# Fitting an antibody to an archaeal TusA protein

How does a binder grip a surface where greasy side chains sit right beside charged ones? Covering the first is usually rewarding, while stripping water from the second is costly. That is the problem posed by this largely helical site on an archaeal TusA family sulfurtransferase.

Target sequence: MKEHNDELDCSGMNCPLPILKTKMKIDTMDNGDVLRVIATDPGACNDMPAWTSRVGHELVESCEEGDKFVFYIRKGE

Starting antibody Fv: VH: QVQLVQSGAEVKKPGASVKVSCKAFGYTFTDYKIHWVRQAPGQGLEWVGWINPKNGKTNYAQKFQGRVTMTRDTSISTAYMELSRLRSDDTAVYYCARDDDETDSLDIWGQGTMVTVSS VL: DIQMTQSPSSVSASVGDRVTIACRASESIIKILNWYQQRPGKAPQLLIYAASYLQSGVPSRFSGSGSGTDFTLTINSLQPEDFATYYCQQPFGKPETFGGGTKLEIK

Co-folded model of the target and the binder:
Amino acid sequence: MKEHNDELDCSGMNCPLPILKTKMKIDTMDNGDVLRVIATDPGACNDMPAWTSRVGHELVESCEEGDKFVFYIRKGE
Amino acid sequence: QVQLVQSGAEVKKPGASVKVSCKAFGYTFTDYKIHWVRQAPGQGLEWVGWINPKNGKTNYAQKFQGRVTMTRDTSISTAYMELSRLRSDDTAVYYCARDDDETDSLDIWGQGTMVTVSS
Amino acid sequence: DIQMTQSPSSVSASVGDRVTIACRASESIIKILNWYQQRPGKAPQLLIYAASYLQSGVPSRFSGSGSGTDFTLTINSLQPEDFATYYCQQPFGKPETFGGGTKLEIK
């Protein structure tokens, strides 16, 4: 498990809800903080990189843990 | 009942400033961002910005950067938008709206505050 | 900035008609799009979020669809209270932006 400042569990949520929940959570965080996001919808694998790139967050790492997808996102400015 | 109640209409001269208030009822004020959206007479909706009442962070549309200041007073569950160096094309209805924390949508709107800028 | 283009800018229809309103984003916003209704002299009201989810209390004759850049709002069996202006809005990027609106008028 990589270092992170907060965690968000989006298990069972379908597109685009994991992105919306991530956005709302990151808006509460400080620049440079890392959010660990857990999702089960395979669509998040395409959507998370697309969204983070567009809004200036850094997708530090993405990986599979069992039947889940895990994203480490560093809040940009 | 959940609602946002705004201050009354304002008439201002060019070059002045206006401060509009938005008081929240029926929910935890600090849990939801407050957006400000304006509408000139006969025109569409224009996003001005948002404030996060929990920490006071703001995000402003570039058009208003340097002229708008959004603040809040959490002790009275009230958000404020101040617009300075007013021009006649700032004449509009100014709405506050709550950003739902699950859907990222504006689910509750204030009644609007008419700001008229005229000589 | 992500530009939101609505078409048509106005439409005339009769009670009972089916109406479709389009919204196009200048770049993909996935499905992160909201629809609002504004009746004359009133504040906007949320109809649909995340392209296709109906807000609580909104009649089932309203529906939304689309993804990427192309989105539609459909009103089945138009009612007298549906004569209003409709706006799309994207909260996907920075800044958030609205479409120019579609005014639905009685024929």

Every structure and binding outcome here is computed rather than measured. Numbering is sequential along each chain. Binder residues carry a VH or VL label, and all others belong to the target.

## Step 1: VH D100M, VH E102I and VL I30M

Problem: Is predicted binding lost with these mutations?

Solution: Yes, it declines. Beforehand, VL Ile30 rests against Asp47, while the two CDR-H3 acids only graze the target. The variant cannot be placed reliably, so its contacts offer no explanation. The starting design stays.

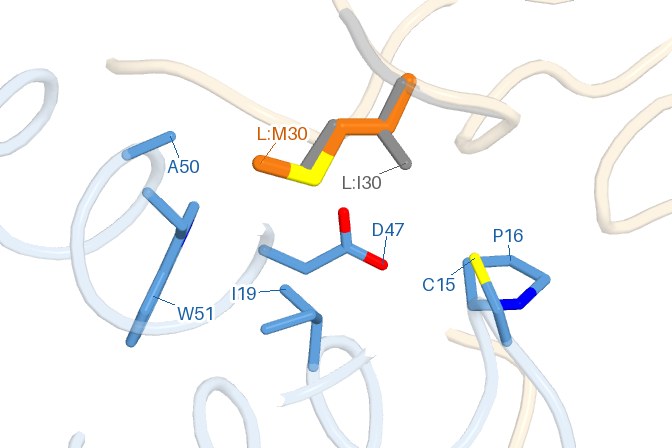
VL I30M, old side chain in gray and new in orange, with target residues including Pro16, Asp47 and Trp51 in blue. In every panel, a dashed line is a polar contact in that particular model; only those that persist from model to model count as bonds in the text.

## Step 2: VH K33H, D100W and D101T

Problem: Does this trio favor or disfavor binding?

Solution: It is predicted to disfavor binding. VH Lys33 in CDR-H1 forms a salt bridge with Asp27, which histidine hardly reaches. In CDR-H3, the tryptophan finds no stable partner and the threonine only brushes Met24, so there seems to be little compensation.

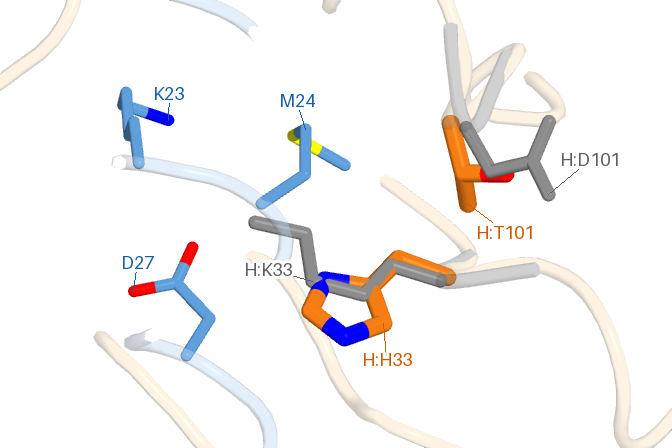
VH K33H and D101T with target Lys23, Met24 and Asp27.

## Step 3: VH N52I

Problem: True or false: VH N52I would cost the antibody some binding.

Solution: False; predicted binding rises greatly. The CDR-H2 asparagine scarcely meets Asp27, whereas isoleucine packs against Asp27 and Thr28. VH Lys33 and VH Trp50 also settle onto Asp27, and VH Asn55 gains a hydrogen bond to the Thr28 backbone as VH Lys57 loses one to Met29. A branched hydrophobe probably seats this region more snugly. The mutation is carried forward.

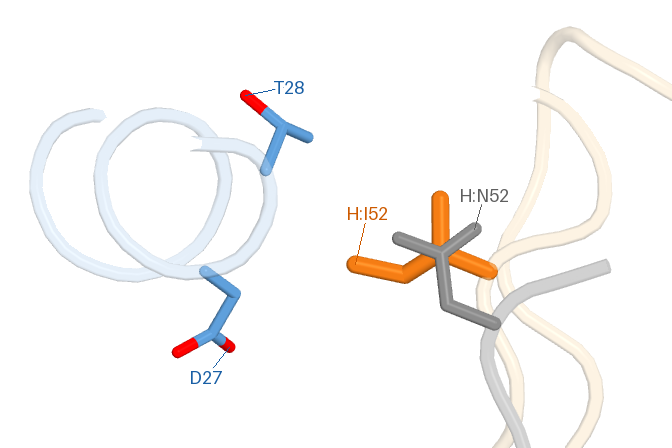
VH N52I with target Asp27 and Thr28.

## Step 4: VH D101V, VL I32V and VL P91D

Problem: If we make these mutations, do we lose affinity?

Solution: No, predicted affinity is kept. VH Val101 packs against Met24, but the shorter VL Val32 lets go of Ile19. VL Asp91 forms a salt bridge with Lys23 while VL Glu96 loses its own. Gains and losses may cancel, and the set is not adopted.

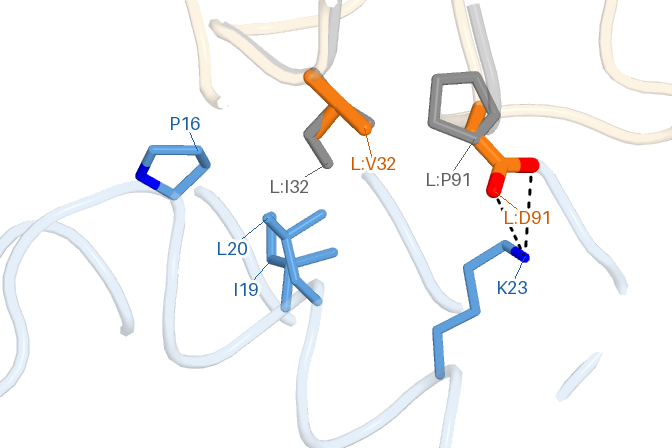
VL I32V and P91D with target Pro16, Ile19, Leu20 and Lys23.

## Step 5: VH D104W

Problem: Would the VH D104W variant bind less well than the best design so far?

Solution: Yes, it is expected to bind far less well. This CDR-H3 aspartate lies against Leu20, Lys23 and Met24 and pairs with the lysine's charge. Tryptophan may be too large for that space, though the variant yields no trustworthy structure to check.

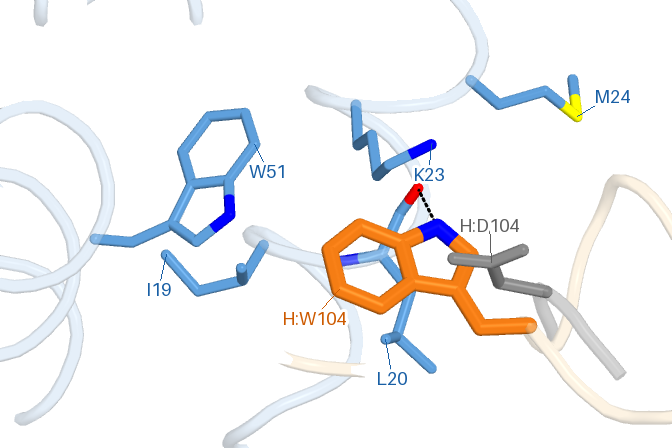
VH D104W with target residues including Leu20, Lys23 and Met24.

## Step 6: VH W50Y, VH K57Q and VL A50M

Problem: Is binding lost with this combination?

Solution: Yes, modelled binding declines. VH Tyr50 loses most of the tryptophan's contact with Asp27. VH Gln57 trades a salt bridge with Asp30 for hydrogen bonds to Lys75 and the Met29 backbone, and CDR-H2 loses contacts with Thr28. That loosening plausibly outweighs VL Met50 reaching beyond Pro16 to Leu17 and Leu20.

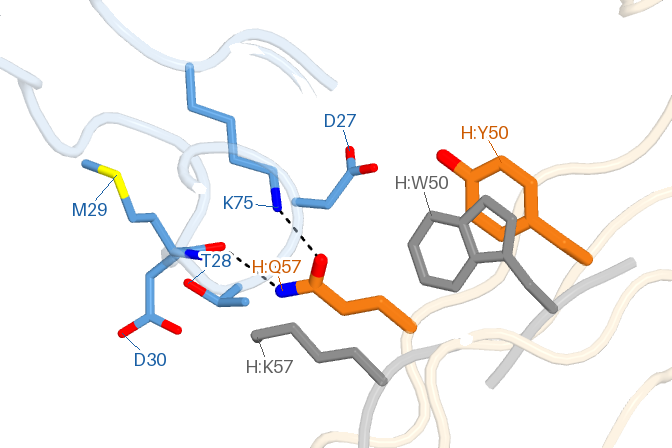
VH K57Q and W50Y with target Asp27, Thr28, Met29, Asp30 and Lys75.

## Step 7: VL K31F

Problem: Does VL K31F favor or disfavor binding?

Solution: It strongly disfavors predicted binding. Both side chains at this CDR-L1 position lean on Pro16. Elsewhere, VH Asp99 loses its packing against Met24, and VL Pro91 its backbone hydrogen bond to Lys23. The local contacts do not explain so large a drop.

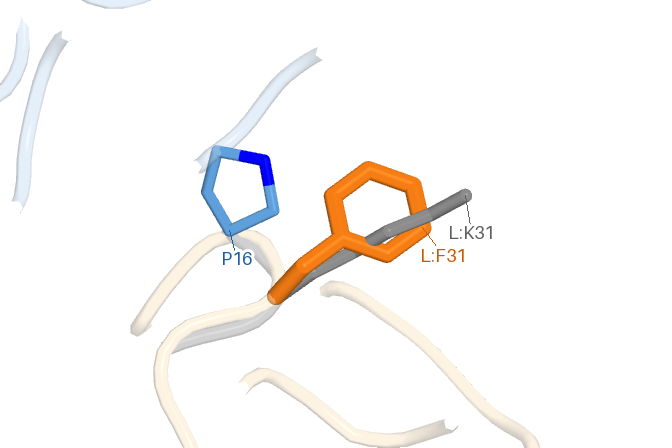
VL K31F with target Pro16.

## Step 8: VH E102W, VH D104V and VL I32T

Problem: True or false: these mutations would cost some binding.

Solution: False; computed binding is retained. VH Trp102 gives up the salt bridge to Lys21, VH Val104 gives up the one to Lys23, and VL Thr32 loses Ile19. However, the valine still covers Leu20 and Met24, and VH Asp101 gains a backbone hydrogen bond to Lys21. This suggests that bulk matters more than lost charge in step 5. The best design so far is unchanged.

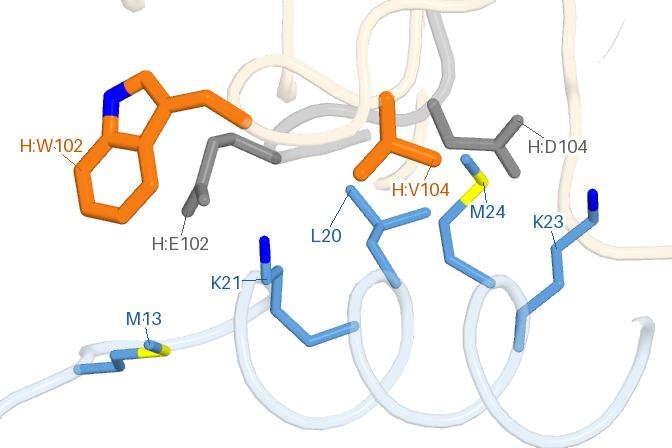
VH D104V and E102W with target Met13, Leu20, Lys21, Lys23 and Met24.

## Step 9: VH K33F, VH T103N and VL P91N

Problem: If we make these three mutations, do we lose affinity?

Solution: No, we gain predicted affinity. VH Lys33 pairs with Asp27 but also sits near the positive Lys23. Phenylalanine removes both attraction and repulsion, and packs against Asp27 and Thr28. VH Asn103 touches the target only lightly, and VL Asn91 keeps the backbone hydrogen bond to Lys23. Relieving the charge clash may help, but no mutation can be credited alone. All three are carried forward.

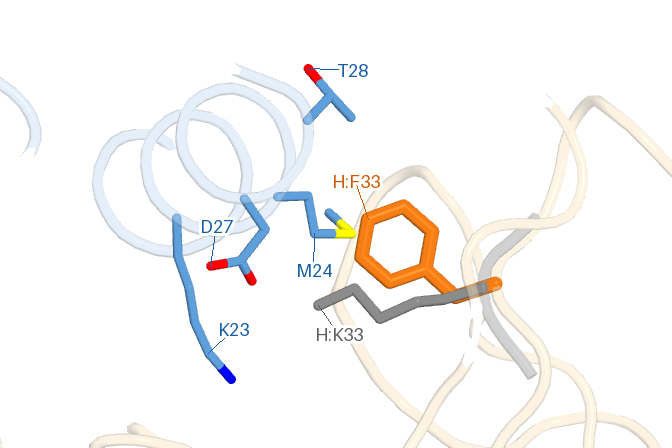
VH K33F with target Lys23, Met24, Asp27 and Thr28.

## Step 10: VL K31F on the updated design

Problem: Would VL K31F now bind less well than the best design so far?

Solution: Yes, far less well in the prediction. Contact with Pro16 persists, and this time nothing is lost elsewhere, so the losses in step 7 are unlikely to be the whole cause. The preference for lysine remains unexplained.

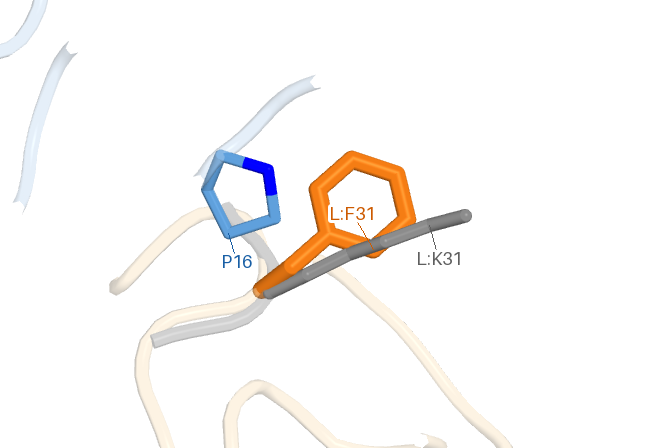
VL K31F beside target Pro16.

## Step 11: VL K94E

Problem: Is binding lost with VL K94E?

Solution: No, it is predicted to be preserved. A salt bridge from CDR-L3 to Asp27 becomes a pair of neighboring negative charges. Water may screen this pair enough that its sign matters little. The mutation is not kept.

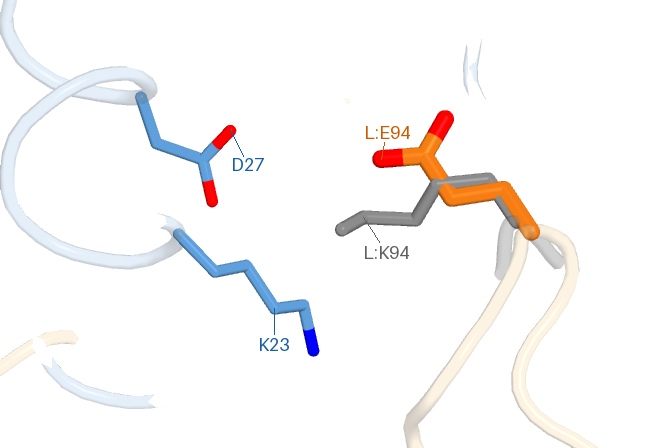
VL K94E with target Lys23 and Asp27.

## Step 12: VH E102W

Problem: Does VH E102W alone favor or disfavor binding?

Solution: As modelled, it does neither. Glutamate's salt bridge with Lys21 gives way to tryptophan lying across Met13, Leu17 and Lys21. Nonpolar contact apparently makes up for the charge pair, and the glutamate stays.

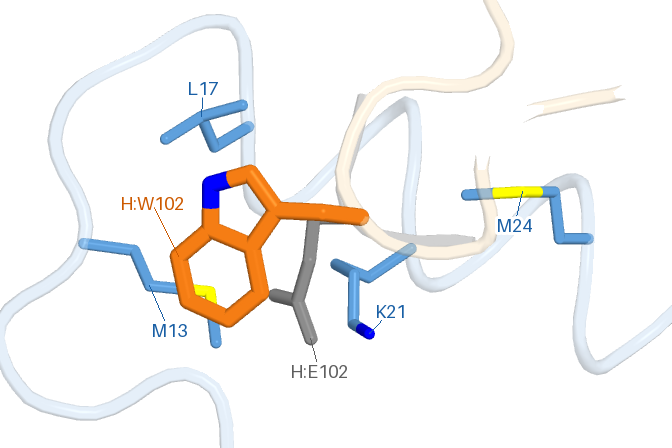
VH E102W with target Met13, Leu17, Lys21 and Met24.

## Step 13: VL N91E

Problem: True or false: VL N91E would cost some binding.

Solution: True, some predicted binding is lost. The CDR-L3 glutamate keeps the backbone hydrogen bond to Lys23 and adds a salt bridge. Meanwhile, VL Glu96 loses its bridge to that lysine, and VH Asp101 its backbone bond to Lys21. The two VL acids may compete for one partner, although a similar exchange is tolerated in step 4, with the shorter aspartate and other mutations.

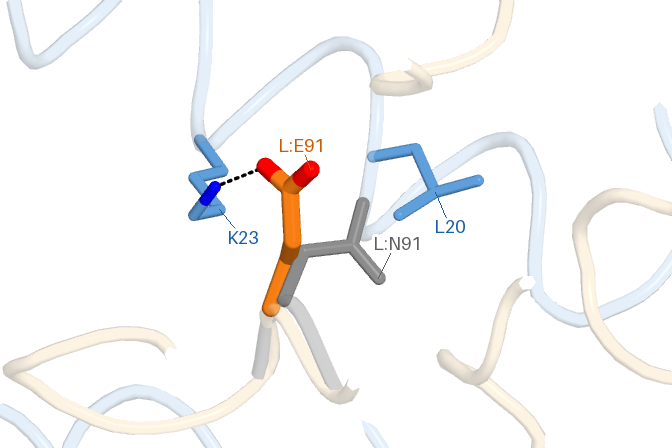
VL N91E with target Leu20 and Lys23.

## Step 14: VH E102D

Problem: If we make VH E102D, do we lose affinity?

Solution: No, computed affinity holds. The shorter acid still reaches Lys21. VL Glu96 loses its salt bridge with Lys23, suggesting that this loss alone does not explain step 13. The best design so far stands.

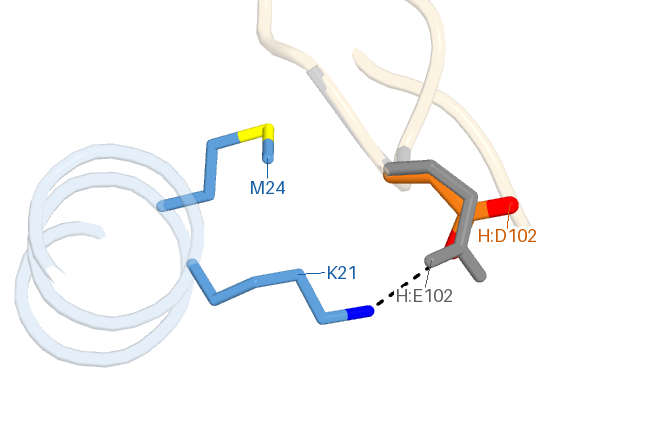
VH E102D with target Lys21 and Met24.

## Step 15: VH D99A

Problem: Would the VH D99A variant bind less well than the best design so far?

Solution: No, it is expected to bind better. This CDR-H3 aspartate only skims Met24, and alanine makes no lasting target contact. VH Ile52 gains packing against Asp27 and VH Glu102 against Lys21, while VH Asp101 loses its bond to Lys21 and VH Asp104 its contact with Leu20. The benefit is probably indirect, perhaps from removing a charge with no target partner. The mutation is kept.

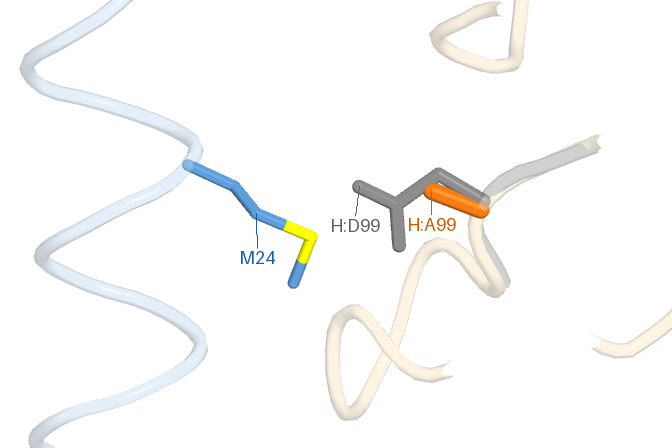
VH D99A with target Met24.

## What this target wants

The best design overall carries VH K33F, N52I, D99A and T103N with VL P91N. It is predicted to bind far better than the start, through a confidently modelled interface.

Final sequence: VH: QVQLVQSGAEVKKPGASVKVSCKAFGYTFTDYFIHWVRQAPGQGLEWVGWIIPKNGKTNYAQKFQGRVTMTRDTSISTAYMELSRLRSDDTAVYYCARADDENDSLDIWGQGTMVTVSS VL: DIQMTQSPSSVSASVGDRVTIACRASESIIKILNWYQQRPGKAPQLLIYAASYLQSGVPSRFSGSGSGTDFTLTINSLQPEDFATYYCQQNFGKPETFGGGTKLEIK

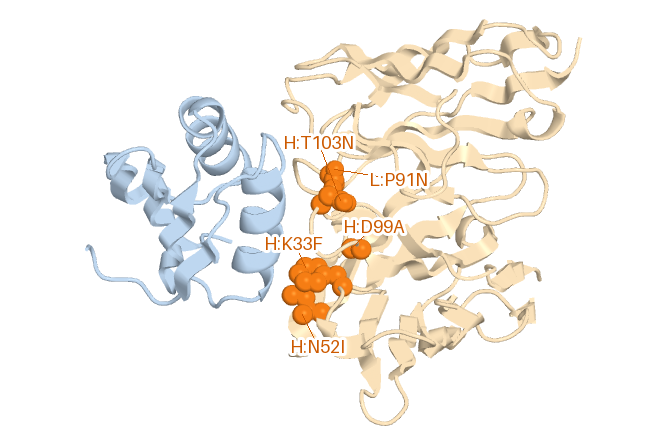
The final complex, with the target pale blue, the binder pale orange and side chains that differ from the start as orange spheres.

The predictions favor hydrophobic packing around Asp27 and Thr28. VH Ile52 has the clearest support, alongside aromatic VH Phe33 and VH Trp50, with VH Asn55 supplying a hydrogen bond. Across the site, VL Ile32 covers Pro16, Ile19 and Leu20, and VL Phe92 lies against Trp51 and Arg54.

Complementary charges complete the interface: VH Lys57 meets Asp30, VL Glu27 meets Arg54, and VH Asp104 and VL Glu96 share Lys23. Yet salt bridges alone are a poor guide to predicted affinity. VH position 102 accepts either acid or tryptophan, and VL position 94 tolerates charge reversal.

The predictions also favor alanine over aspartate at VH position 99, a compact side chain at VH position 104 and lysine at VL position 31. They disfavor glutamate at VL position 91 and, most strongly, tryptophan at VH position 104 or phenylalanine at VL position 31.